# Side-chain changes in a minibinder against a GNAT acetyltransferase

The target is a GNAT superfamily N-acetyltransferase from Longimicrobium.

Target sequence: MEYRKAVDADVPLLADINRQLIEDEWDGGGMSMERLEARMRRWLEEGDYQATLFIENGQTVAYSLVSVDDEDDSAFIRHFFVLREHRGGGVGKRAIALLMAEIIPPSARVTLDVLASNGGGHHFWKSVGFQDYAIRMERLPVAEKSSGG

Starting binder: MRYRLSAAANRKARRLARRAMRAGAMYYVSPNAYVAIVEDEATGRRFLLVYDYRNDIAEFVSPDDPRYREARRRMRGPPYRARIPEGLEPEE

Every complex described here is a computed model, and the binding outcomes are predictions from those models, not measurements.

## Design 1: Y53A

Binder Tyr53 sits in a loop, resting against target Phe76 and hydrogen-bonding to target Asp113. What Y53A does, in the model, is reduce binding.

Alanine keeps the backbone hydrogen bond to target Arg78 but loses both side-chain contacts, which probably accounts for the drop. The starting binder remains the working design.

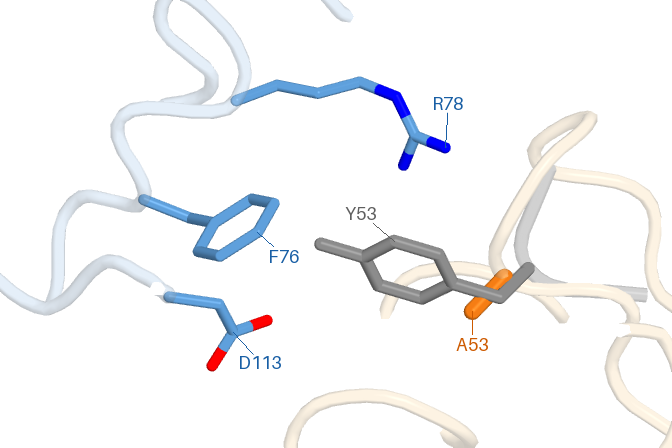
Y53A, with the old side chain in gray, the new one in orange, and target Phe76, Arg78 and Asp113 in blue. These views use one predicted model apiece and draw its polar contacts as dashes; the text follows the consensus of the predictions, so the two can differ.

## Design 2: N55E

In the same binder loop, Asn55 makes only a backbone hydrogen bond to target Arg42. With N55E, the binder is predicted to grip the target better.

Glutamate forms salt bridges with Arg35 and Arg42 on a helical stretch of the target and adds a backbone hydrogen bond to its Trp43. The likely benefit is a negative charge beside a basic patch. N55E joins the working design.

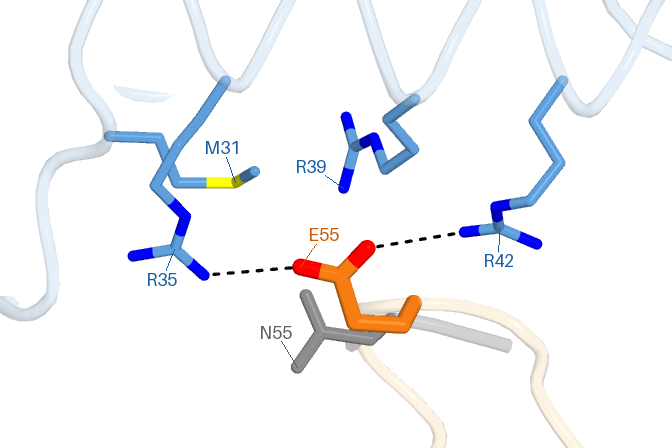
N55E beside target Met31, Arg35, Arg39 and Arg42.

## Design 3: R19N

Arg19, on the binder's first helix, forms salt bridges with target Asp69 and Glu71 and lies against Asp72. Against this target, R19N is computed to be unfavorable.

Asparagine only grazes target Asp72, and seems too short and too neutral to engage this acidic cluster. The working design keeps Arg19.

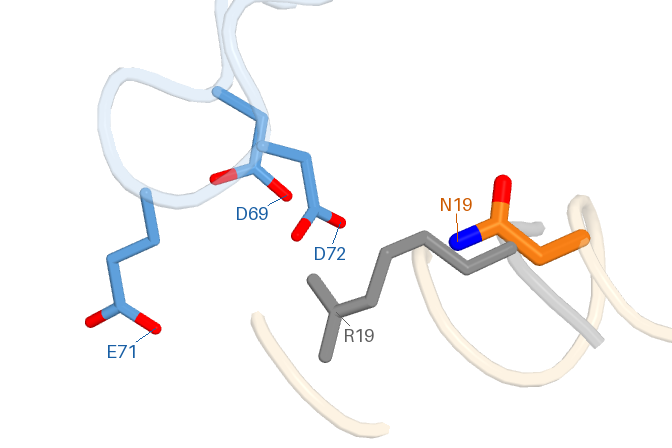
R19N with target Asp69, Glu71 and Asp72.

## Design 4: R14K

Arg14, on the same binder helix, pairs with target Glu46 and Asp48. For R14K, relative to the working design, predicted binding is essentially unchanged.

Lysine preserves both salt bridges, though it sits near the positive charge of target Arg42. Either basic side chain apparently serves here. The mutation is not carried forward.

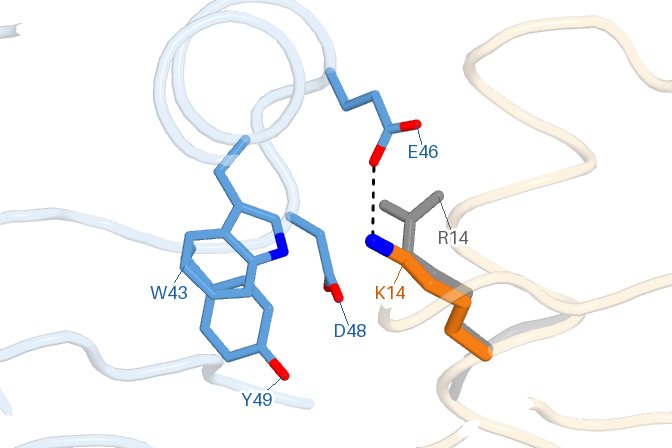
R14K near target Trp43, Glu46, Asp48 and Tyr49.

## Design 5: R54Q

Binder loop residue Arg54 meets the target through a salt bridge to Asp27, contact with Met31 and a backbone hydrogen bond to Arg39. R54Q probably makes little difference to binding, the prediction says.

Glutamine retains the last two contacts and gives up the salt bridge, suggesting that this charge pair contributes little. Arg54 stays.

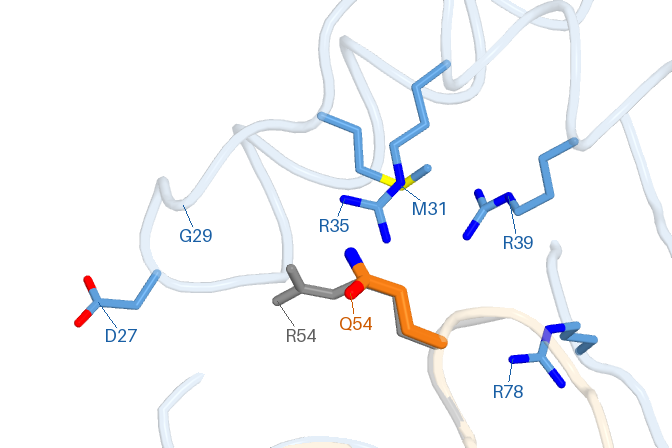
R54Q among target Asp27, Gly29, Met31, Arg35, Arg39 and Arg78.

## Design 6: D56F

Asp56, on the binder's fourth strand, nestles among target Trp43, Tyr49 and Arg78, hydrogen-bonding to the tyrosine and pairing with the arginine. What D56F does is sharply reduce predicted binding.

The variant cannot be placed on the target with confidence, so its contacts are unknown. Plausibly, a bulky nonpolar ring neither fits this niche nor satisfies its polar groups. The working design retains Asp56.

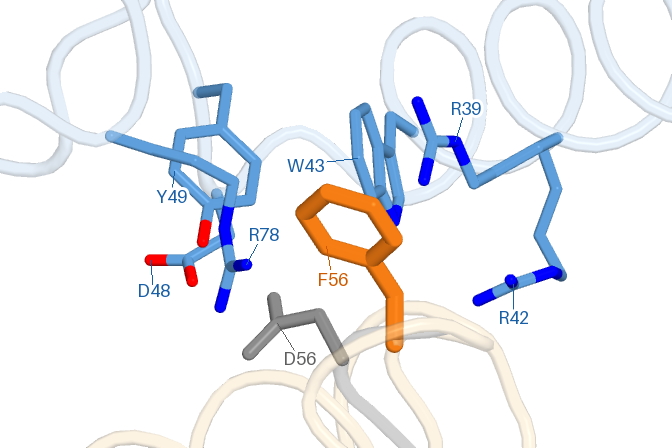
D56F laid onto the working design's pose, with target Arg39, Arg42, Trp43, Asp48, Tyr49 and Arg78.

## Design 7: Y53A

This mutation returns, now alongside Glu55, with binder Tyr53 still contacting target Phe76 and Asp113. With Y53A, the binder is expected to hold the target less well.

Again only the backbone bond to target Arg78 survives. The tyrosine appears to matter with or without the nearby glutamate, and it stays.

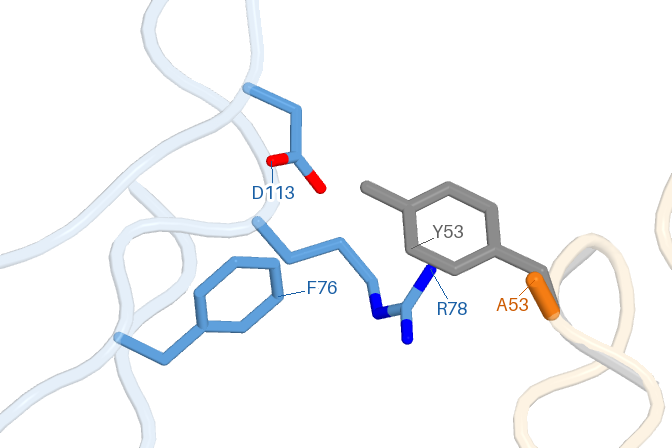
Y53A in the Glu55 background, with target Phe76, Arg78 and Asp113.

## Design 8: R15N

From the binder's first helix, Arg15 forms a salt bridge with target Asp48, hydrogen-bonds to the backbone of Val68 and touches Asp69. For this target, R15N is predicted to be unfavorable.

Asparagine keeps only the Asp69 contact, and binder Arg18 and Arg22 lose some of their interactions too. Arginine's reach and charge may help seat the whole helix. The mutation is dropped.

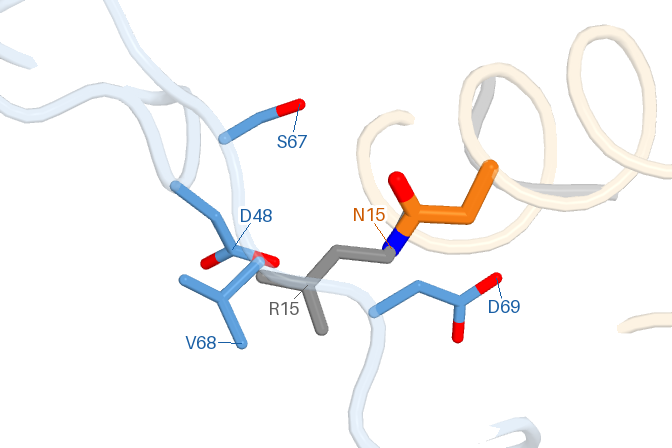
R15N facing target Asp48, Ser67, Val68 and Asp69.

## Design 9: R18F

One helical turn along, binder Arg18 pairs with target Asp48, hydrogen-bonds to Tyr49 and Ser67, and leans on Phe76. For R18F, modeled binding deteriorates relative to the working design.

Phenylalanine still meets target Phe76 but makes none of the polar bonds. That loss seems to outweigh any relief from removing a positive charge near target Arg78. Arg18 remains.

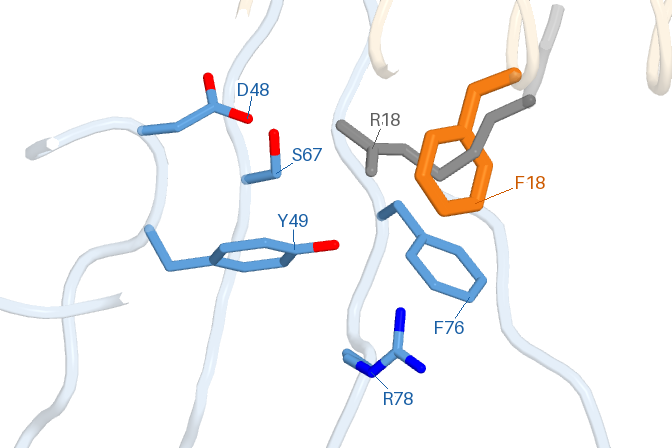
R18F with target Asp48, Tyr49, Ser67, Phe76 and Arg78.

## Design 10: Y53W

Here a larger aromatic replaces binder Tyr53, the loop residue that touches target Phe76 and bonds to Asp113. Going by the model, Y53W probably impairs binding.

Tryptophan lies against both target residues but makes no hydrogen bond to Asp113. Aromatic bulk apparently cannot stand in for the tyrosine hydroxyl. The working design is unchanged.

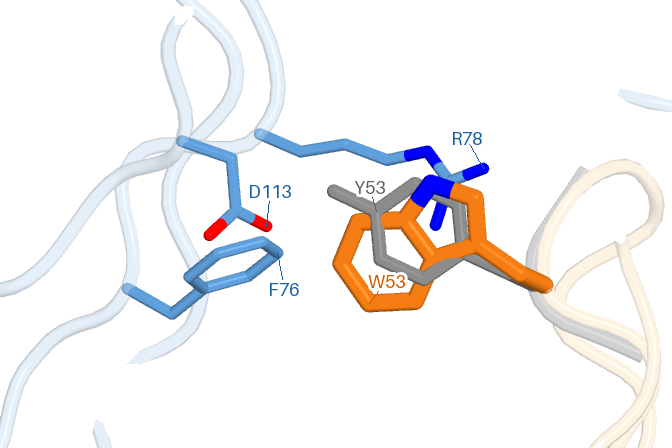
Y53W beside target Phe76, Arg78 and Asp113.

## Design 11: Y28R

Tyr28, on the binder's first strand, hydrogen-bonds to target Glu138. What Y28R does, basically, is boost predicted binding.

Arginine turns that contact into a salt bridge, and a full positive charge probably suits the carboxylate better than a neutral hydroxyl does. The working design now carries Y28R and N55E.

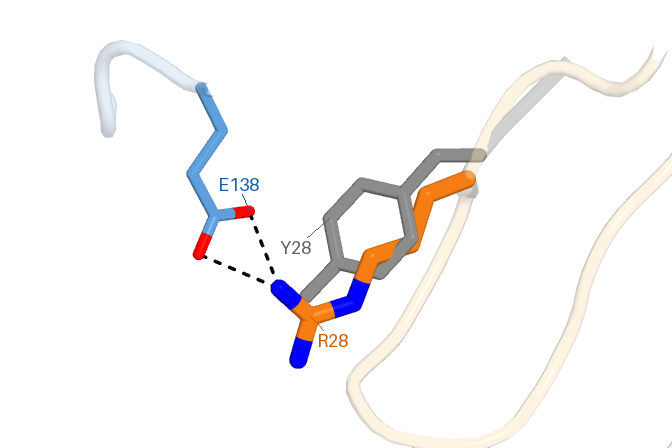
Y28R opposite target Glu138.

## Design 12: Y34W

Tyr34, on the binder's second strand, just brushes target Arg136. With Y34W, the binder is predicted to grip the target about as well as before.

The larger ring makes fuller contact with Arg136, but that extra packing seems to be worth little. Tyr34 stays.

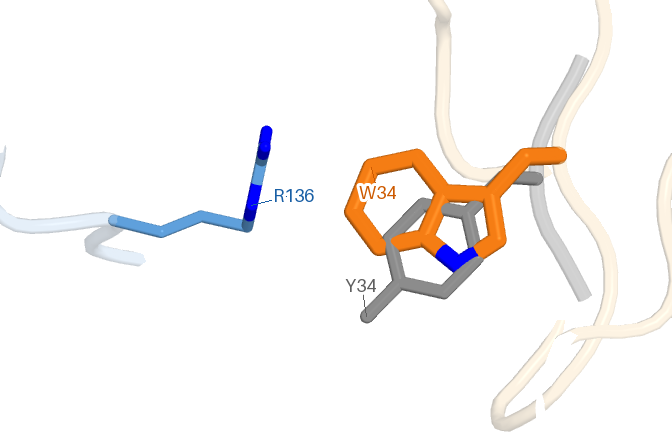
Y34W next to target Arg136.

## Design 13: Y53V

In the current working design, binder Tyr53 hydrogen-bonds to target Asp113 and, through the backbone, to Arg78. Against the target, Y53V is computed to be unfavorable.

Valine keeps only the backbone bond. Like alanine and tryptophan, it loses the hydrogen bond to Asp113, which makes that the likeliest common cause. Tyrosine is retained.

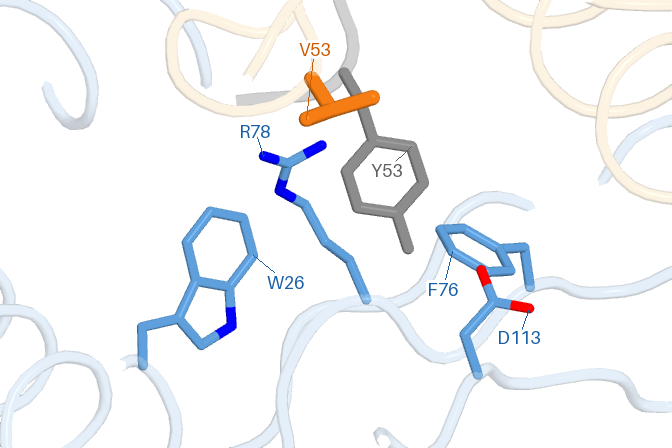
Y53V with target Trp26, Phe76, Arg78 and Asp113.

## Design 14: R19E

Binder Arg19 now pairs with target Asp69 and rests along the loop residues Glu71 and Asp72. R19E is predicted to impair binding severely.

Glutamate loses those contacts and puts a negative charge near target Asp72. Repulsion on top of lost attraction would explain why it costs more than neutral asparagine does. Arg19 stays in place.

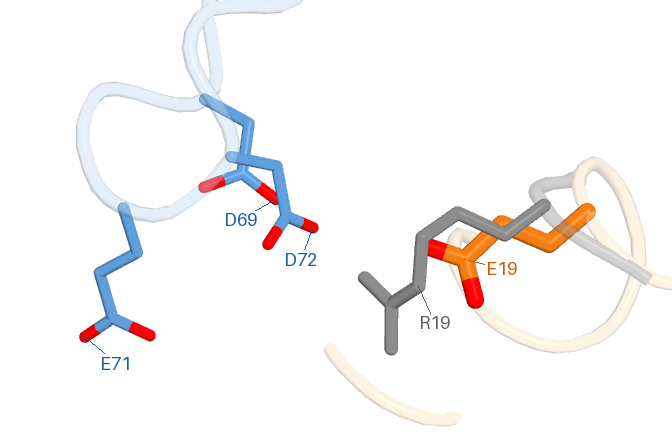
R19E facing target Asp69, Glu71 and Asp72.

## Design 15: R11I

Arg11, on the binder's first helix, hydrogen-bonds to the backbone of target Glu46 and touches Asp48. For R11I, relative to the working design, predicted binding improves.

Isoleucine stays against target Asp48, loses the hydrogen bond and adds no new partner, so the contacts do not explain the gain. R11I is carried forward.

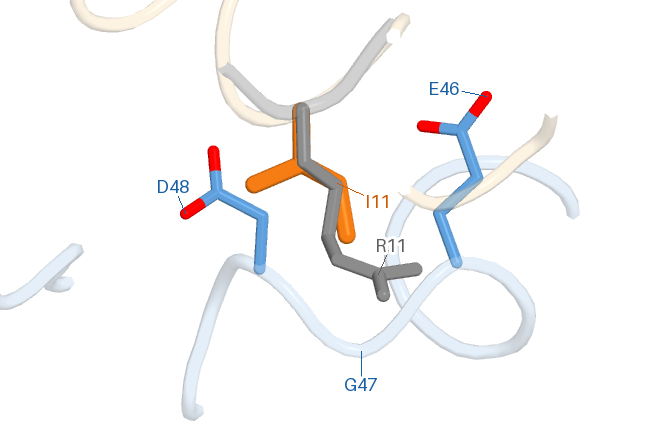
R11I near target Glu46, Gly47 and Asp48.

## The final design and what the target wants

Design 15, combining R11I, Y28R and N55E, is the best overall. Its interface is modeled with confidence, and it is predicted to bind far better than the starting binder.

Final binder: MRYRLSAAANIKARRLARRAMRAGAMYRVSPNAYVAIVEDEATGRRFLLVYDYREDIAEFVSPDDPRYREARRRMRGPPYRARIPEGLEPEE

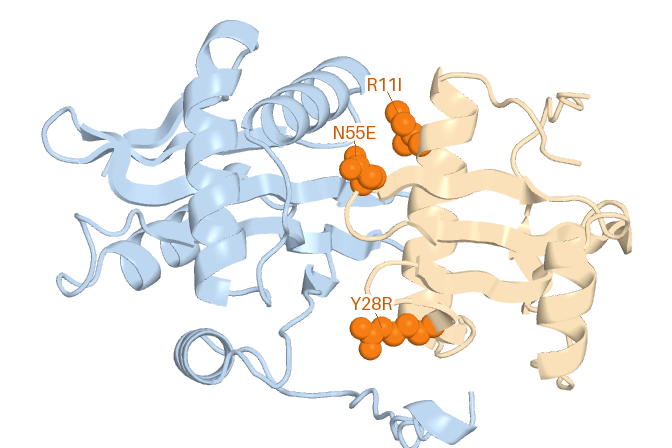
The whole final complex, with the target in pale blue, the binder in pale orange, and the mutated side chains Ile11, Arg28 and Glu55 as orange spheres.

The predictions favor a binder that matches the target's charge patch by patch. On the binder's first helix, they favor arginines at 15, 18 and 19, facing the acidic surface formed by target Asp48, Asp69, Glu71 and Asp72, with either arginine or lysine at 14. Elsewhere, they favor arginine at binder position 28 for target Glu138, and glutamate at 55 for target Arg35 and Arg42.

They also favor two specific polar fits: binder Tyr53, bonded to target Asp113, and the small, acidic binder Asp56, tucked against target Tyr49 and Arg78. Isoleucine is preferred to arginine at binder position 11, for unclear reasons, while glutamine at 54 and tryptophan at 34 are tolerated without predicted gain.

The models argue against replacing the binder's Tyr53 or removing its positive charge at 15, 18 or 19. They argue most strongly against an acid at 19 or a bulky nonpolar ring at 56.